A methionine flanked by glutamates sits on a loop of our target, a bacterial DUF4240 domain-containing protein, offering a greasy foothold on an acidic surface.

Target sequence: MTPDEFWSLIDSTRGDVDDPWGHAEAVESELEQKSPEDIMDFERHLSALMEKSYNWDLWGAAYLINGGCSDDGFDYFRGWLVLQGKKVFEQALKDPDSLADYSGTEMEVECEEILSAAFNAYQTSAGKDFPGVPINCPDLGEDWDFDDDDEMSSRYPKLFARFCEE

Starting minibinder, 65 residues: RSAMEEYFERFGLSEIRYRVARRKAETPEDVRDILEFLERHQGLEDEEFIRLFKKFHRKAMKRRR

A model of the two together, with the target as the first chain:
């Protein structure tokens, strides 16, 4: 499974913007029809995207969008972000504040279910234990206080205005 | 069966509201605050509920640090 095939699978399985959980279920169902190697490659692509999106700038954006964001919450936010497709994912990495213009953020944005899709599909179709893929947690570097309104309104003027004002 | 699950079933609240609230219920204090919020904010559409709940939770986190 190539990166283009990964994104095509994400895009072809998307339903309503308010239903990332149904989207994750559809991804899992399509993966059940793939070879064990393709299922593993999907997980490798997903793991690489989760690593690439693990940074304070995006976490601060998730914190504003969802009204708080734990370690687990940030995993689920990044799962949701992958489901939005390559264009939205890459734009959010480049400029997290741009998510203020994205209509998909009206609801709480999270999807735990996509993080298990390859595991579940592999167990179902191959009938063996999922071998997993290596997980890498990058160093985050220097943080700031996500509860400091001056700091957050300065870093995320659009998100702060949309989610925190009034 | 958690206190939140019982509340949502008793009052017939939507699954989306439960998912949103569940993601924020990390401590017993969180659950207490969420249940108080639910009692004060009945009769809202889902979108308005979620918008208000996100603001409520962020403020609650700031008060407890």
């Amino acid at each position: 499974m190539t990166p283009d095939e990964f994104w095509s699978l994400i895009d072809s399985t998307r339903g309503d913007v308010d239903d990332p959980w149904g989207h994750a279920e559809a991804v899992e169902s399509e993966l059940e029809q793939k070879s064990p190697e393709d299922i593993m490659d999907f997980e490798r692509h997903l793991s690489a995207l989760m690593e690439k999106s693990y940074n304070w700038d995006l976490w601060g954006a998730a914190y504003l969008i969802n009204g708080g964001c734990s370690d687990d919450g940030f995993d689920y936010f990044r799962g949701w972000l992958v489901l939005q497709g390559k264009k939205v994912f890459e734009q959010a990495l480049k400029d997290p504040d741009s998510l203020a213009d994205y209509s998909g953020t009206e609801m709480e944005v999270e999807c735990e279910e996509i993080l298990s899709a390859a595991f579940n599909a592999y167990q179902t179709s191959a009938g063996k234990d999922f071998p997993g893929v290596p997980i890498n947690c990058p160093d985050l570097g220097e943080d700031w206080d996500f509860d400091d309104d001056d700091e957050m309104s300065s870093r995320y003027p659009k998100l702060f205005a949309r989610f925190c004002e009034e | 069966r958690s206190a939140m699950e019982e509340y949502f079933e008793r009052f017939g609240l939507s699954e989306i509201r439960y998912r949103v609230a569940r993601r924020k219920a990390e401590t017993p204090e969180d659950v207490r605050d969420i249940l108080e919020f639910l009692e004060r904010h009945q009769g809202l559409e889902d979108e308005e509920f979620i918008r208000l709940f996100k603001k409520f939770h962020r403020k609650a986190m700031k008060r407890r640090r």

Every structure and every change in binding here is computed, not measured. At the start, the binder's second helix faces target W21 and the acidic stretch from E108 to E113, while its fourth helix reaches from target M107 to D149. Substitutions are always in the binder, and each design is built on the running best and compared with it.

Do K to R at position 54 and H to R at position 57 leave the binder's affinity intact?

Result: No, predicted affinity drops. Binder K54 starts out hydrogen bonded to the backbone of target I65, T105 and M107, while binder H57 only grazes target G67. The variant cannot be placed reliably, so there are no new contacts to explain the drop.

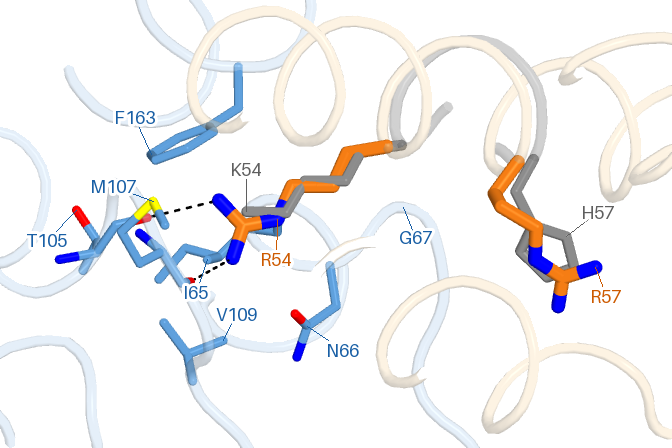
K to R at position 54 and H to R at position 57, with old side chains gray, new ones orange, and target residues, including I65, G67 and M107, blue. These views use one predicted model apiece and draw its polar contacts as dashes; the text counts only contacts that most of the models share.

Is a design with I to R at position 16, K to L at position 24 and K to N at position 55 likely to gain or lose affinity?

Result: It is predicted to lose affinity. Binder I16 rests against target W21 and M107, binder K24 pairs with target E108, and binder K55 bonds to the backbone of target E165. Disturbing any of these could matter, but no trustworthy complex emerges.

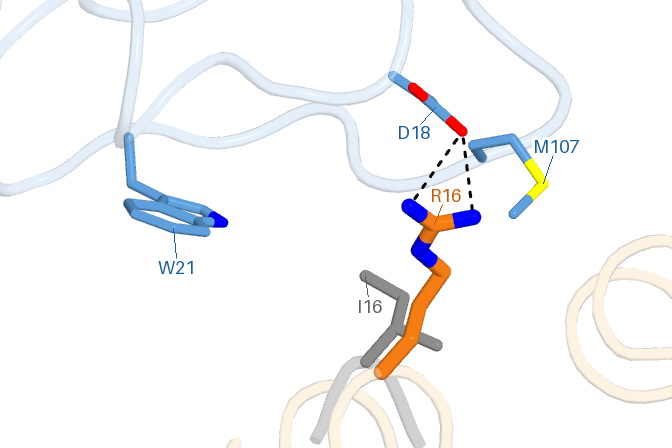
I to R at position 16, with target D18, W21 and M107.

A quick check on E to R at position 15 and H to R at position 57: gain, loss, or wash?

Result: A predicted loss. Neither original residue has much contact to give up, and the variant's placement is uncertain. Adding positive charge against an acidic target is evidently not enough.

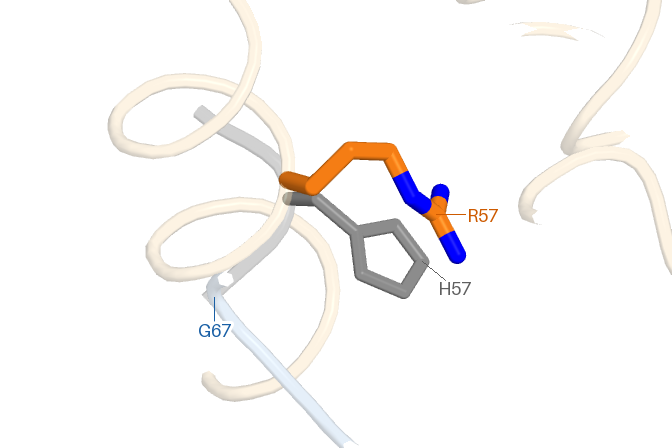
H to R at position 57, with target G67.

Should a design with E to R at position 15, E to V at position 47 and K to R at position 54 bind worse than the running best?

Result: No, it is predicted to bind better, and all three carry forward. Binder V47 lies against target M107, replacing a glutamate close to target E106, so a likely repulsion gives way to hydrophobic contact. Binder R54 keeps lysine's backbone partners, and binder R15 brushes target W21. The valine offers a plausible explanation, though its effect is not isolated.

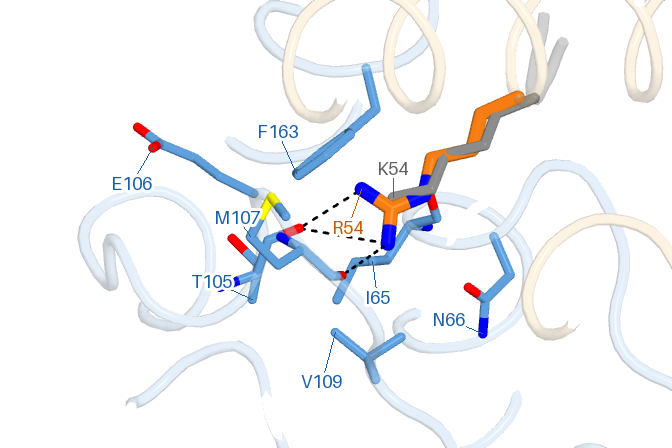
K to R at position 54, with target I65, T105 and M107.

V to I at position 47, R to K at position 54 and R to Q at position 65: keep or toss?

Result: Toss; predicted binding worsens sharply. The substitutions alter the residue touching target M107, shorten the backbone-binding side chain at 54, and remove the charge paired with target D147. Without a dependable structure, the blame cannot be divided.

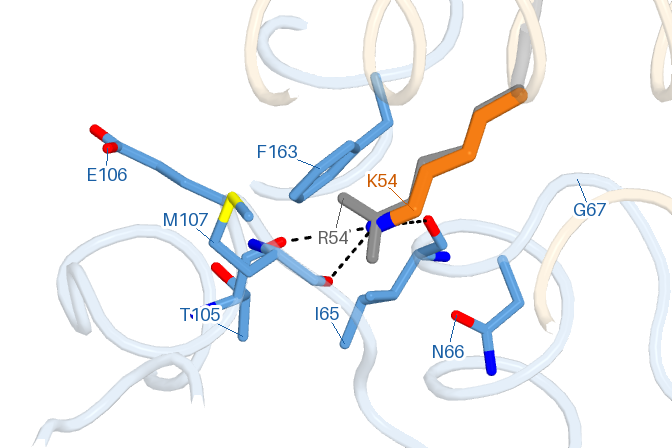
R to K at position 54, with target I65, T105 and M107.

How is the favorability of binding affected by I to V at position 16, V to I at position 20 and R to Q at position 54?

Result: It is computed to go down. Binder I16 touches target M107 and E108, while binder V20 has no lasting partner. Glutamine, shorter and neutral, may miss the target backbone that arginine reaches, but the variant's placement is too uncertain to tell.

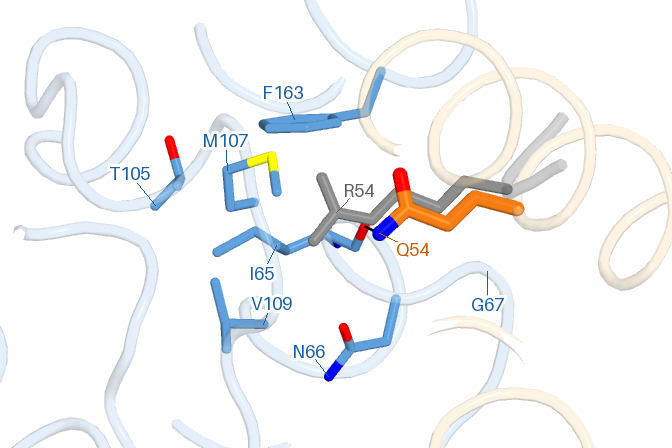
R to Q at position 54, with target I65, T105 and M107.

Does affinity survive D to K at position 33, I to F at position 50 and A to Y at position 60?

Result: No, predicted affinity drops. Of the three, only binder I50 steadily meets the target, at M107. An aromatic ring might fit poorly there, though no reliable complex is available to confirm it.

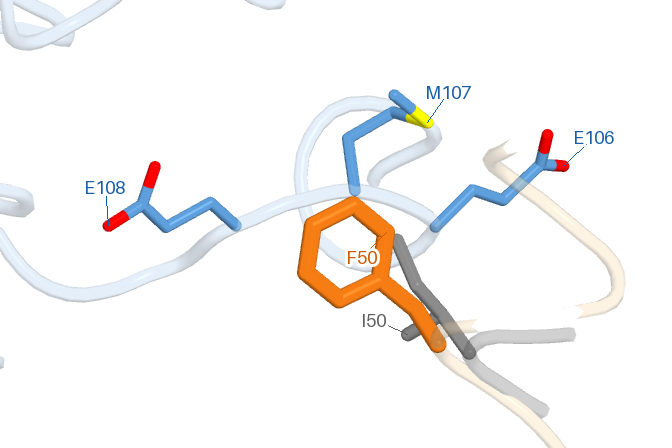
I to F at position 50, with target E106, M107 and E108.

Are R to E at position 15, V to I at position 31 and H to R at position 57 likely to raise or lower affinity?

Result: They are expected to lower it. In the running best, binder H57 bonds to the backbone of target G67, binder R15 skims target W21, and binder V31 has no steady contact. The variant finds no convincing placement, leaving the cause open.

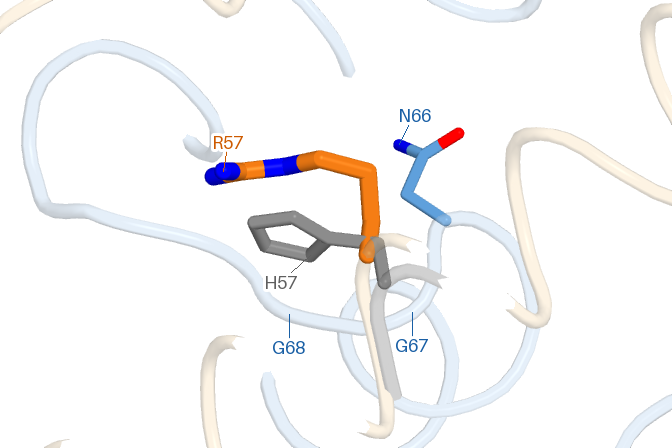
H to R at position 57, with target N66, G67 and G68.

Y to F at position 7, A to I at position 21 and H to R at position 57: gain, loss, or wash?

Result: A predicted gain, and the new running best. Binder R57 leans on target G67 in place of histidine's hydrogen bond, and binder R58 picks up a bond to the backbone of target F146. Positions 7 and 21 have no lasting contact before or after. The same arginine appears in three losing designs, so the accompanying substitutions seem to matter.

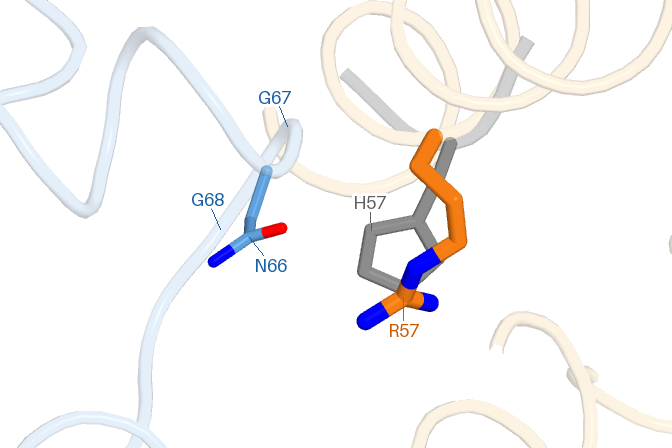
H to R at position 57, with target N66, G67 and G68.

Should we expect weaker binding from M to L at position 4, I to V at position 50 and A to V at position 60?

Result: No, predicted binding improves, and all three stay. The smaller binder V50 still meets target M107, while positions 4 and 60 remain without steady partners. Binder R57 gains bonds to the backbone of target N66 and G68, perhaps offsetting lost salt bridges to target D145 and D149.

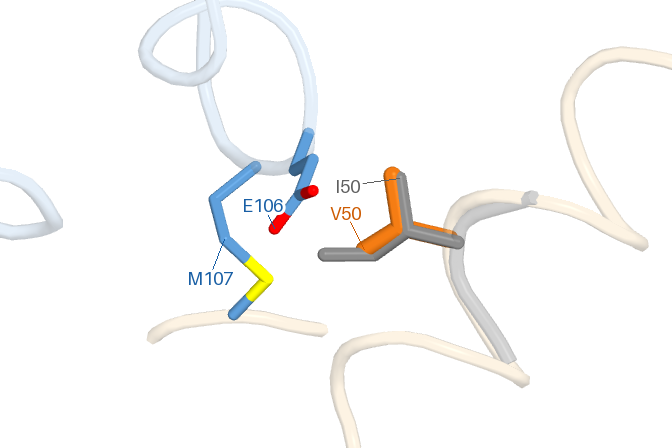
I to V at position 50, with target E106 and M107.

K to R at position 24, D to G at position 46 and R to L at position 58: keep or toss?

Result: Toss; predicted binding is far worse. Binder R58 pairs with target D149 and bonds to the backbone of target F146, which leucine's side chain cannot do. Glycine may also loosen the fourth helix, and binder K24's pairing with target E110 may change. No credible complex separates these possibilities.

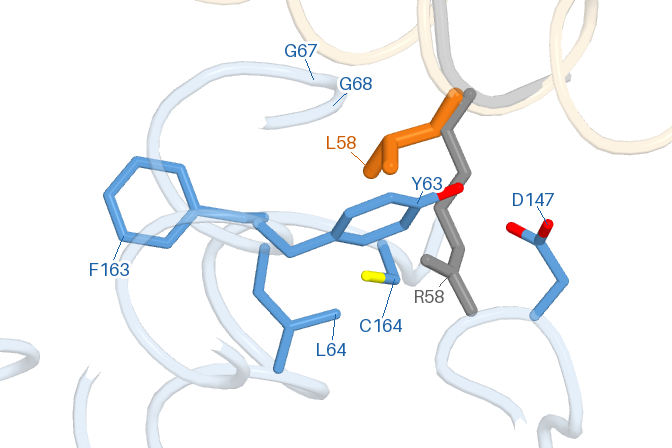
R to L at position 58, with target G67, D147 and C164.

What happens to the favorability of binding with R to E at position 40 and H to N at position 41?

Result: It is predicted to fall. Neither position holds a target contact before or after, yet binder R58 loses its bond to the backbone of target F146. The effect may be indirect, or reflect added negative charge against an acidic target.

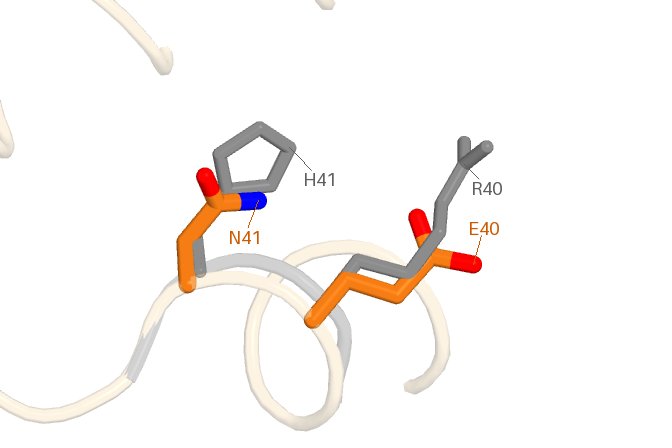
R to E at position 40 and H to N at position 41, with no target residue close enough to draw.

Do K to M at position 24 and V to D at position 31 leave affinity unchanged?

Result: No, predicted affinity actually increases, and both carry forward. Binder M24 gives up lysine's salt bridge to target E110, but binder R23 takes over that partner, and binder I16 regains contact with target E108. Position 31 stays out of steady contact. A neighbor can apparently cover for a lost salt bridge.

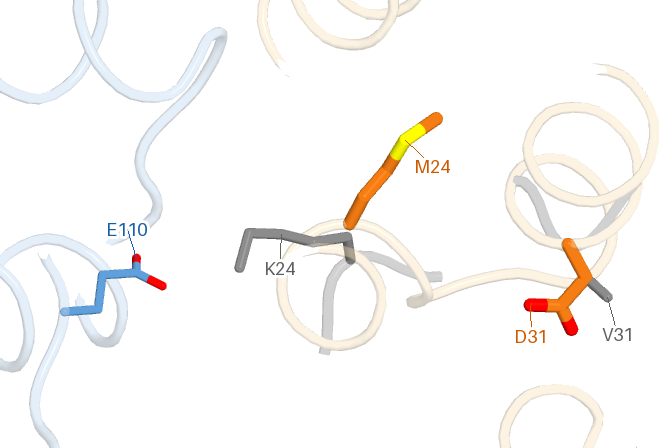
K to M at position 24 and V to D at position 31, with target E110.

Is a design with F to N at position 8 and R to Q at position 17 likely to gain or lose affinity?

Result: It is predicted to gain, and becomes the running best. Neither position engages the target in either version. Binder D46 settles against target M107 while binder I16 leaves target E108, changes that do not clearly explain the gain.

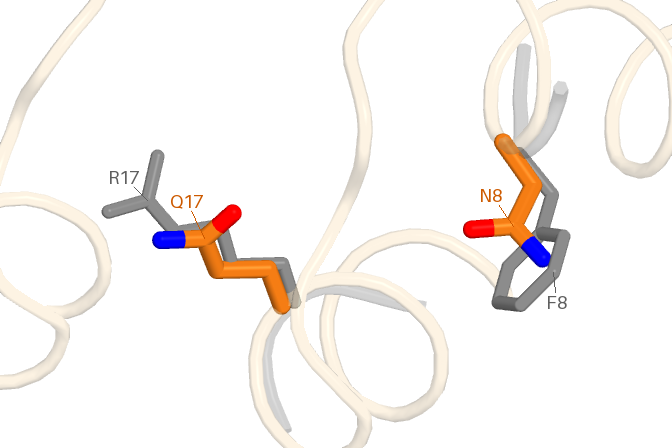
F to N at position 8 and R to Q at position 17, with no target residue close enough to draw.

D to R at position 31, H to N at position 41 and R to K at position 54: gain, loss, or wash?

Result: A large predicted loss. Binder K54 keeps arginine's partners and the other two positions have none, so direct contacts do not explain it. Elsewhere, binder R19 lets go of target E108 and binder D46 of target M107, although binder R22 gains a salt bridge to target E110.

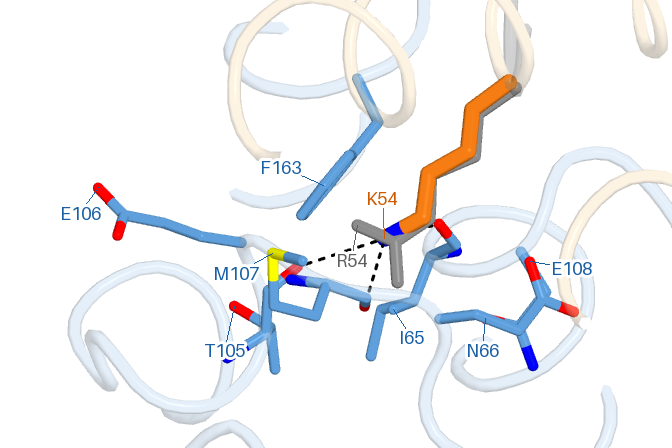
R to K at position 54, with target I65, T105 and M107.

Should a design with V to A at position 47, V to R at position 50 and K to E at position 55 bind worse than the running best?

Result: Yes, far worse by prediction. Both binder valines nestle against target M107, and binder K55 bonds to the backbone of target F163 and E165. Alanine offers less surface, arginine brings charge into a greasy contact, and glutamate cannot donate lysine's hydrogen bonds. These remain inferences, since the variant has no reliable placement.

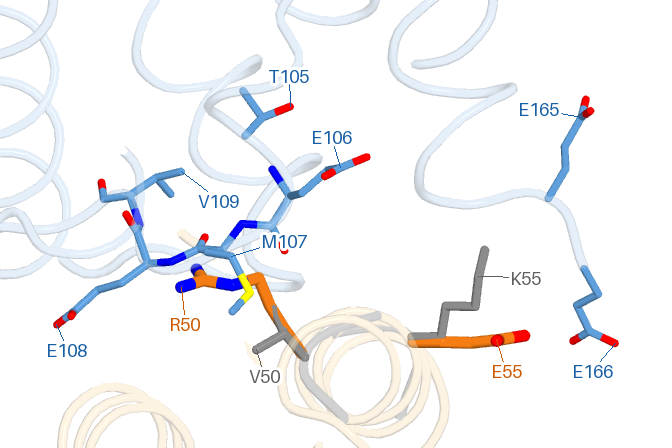
V to R at position 50 and K to E at position 55, laid onto the earlier design's pose, with target M107 and E165.

V to Y at position 50, R to Q at position 57 and R to H at position 58: keep or toss?

Result: Toss; modelled binding worsens greatly. Binder Y50 adds contacts with target I65, E108 and F163, and binder Q57 bonds to the backbone of target G67. However, binder H58 offers target D149 a hydrogen bond in place of a salt bridge, and the binder shifts, its R19 leaving target W21 and E113 and its R23 leaving target Y76. New contacts apparently need not repay displaced ones.

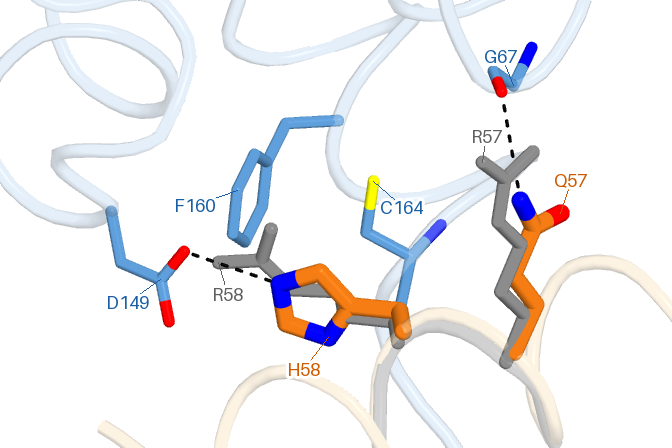
R to H at position 58 and R to Q at position 57, with the old binder laid onto the new pose beside target G67, D149, F160 and C164.

The overall best is the design that introduces N8 and Q17, predicted to bind far better than the start through a confidently modelled interface. It also inherits binder L4, F7, R15, I21, M24, D31, V47, V50, R54, R57 and V60.

Final sequence: RSALEEFNERFGLSRIQYRVIRRMAETPEDDRDILEFLERHQGLEDVEFVRLFRKFRRKVMKRRR

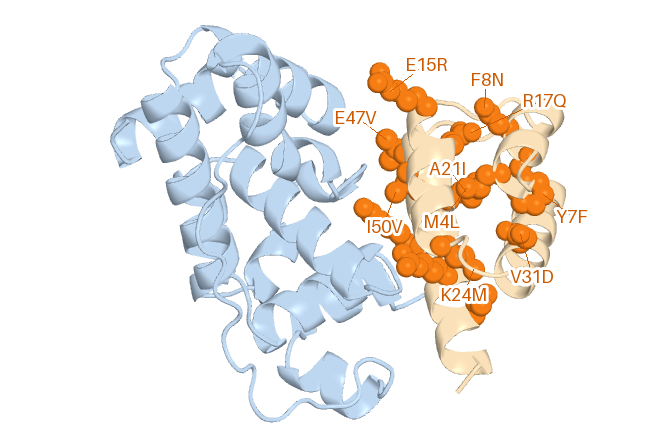
The final complex, with the target pale blue, the binder pale orange, and side chains that differ from the start as orange spheres.

The predictions favor compact hydrophobic side chains at binder positions 16, 47 and 50 around target M107, with positive charges placed on either side. On one side, binder R19 and R23 lie against target W21 and Y76 and pair with nearby glutamates. On the other, binder R58, K62 and R65 meet target D145, D147 and D149. Target backbone is served by binder R54 and K55, with binder R57 lying along target G67 and G68.

The predictions disfavor designs that replace binder R54 or R58, put a bulky residue at position 50, or leave an acid at position 47 near target E106. Because substitutions arrive in groups, each preference is an inference, and positions outside the interface can tip the outcome too.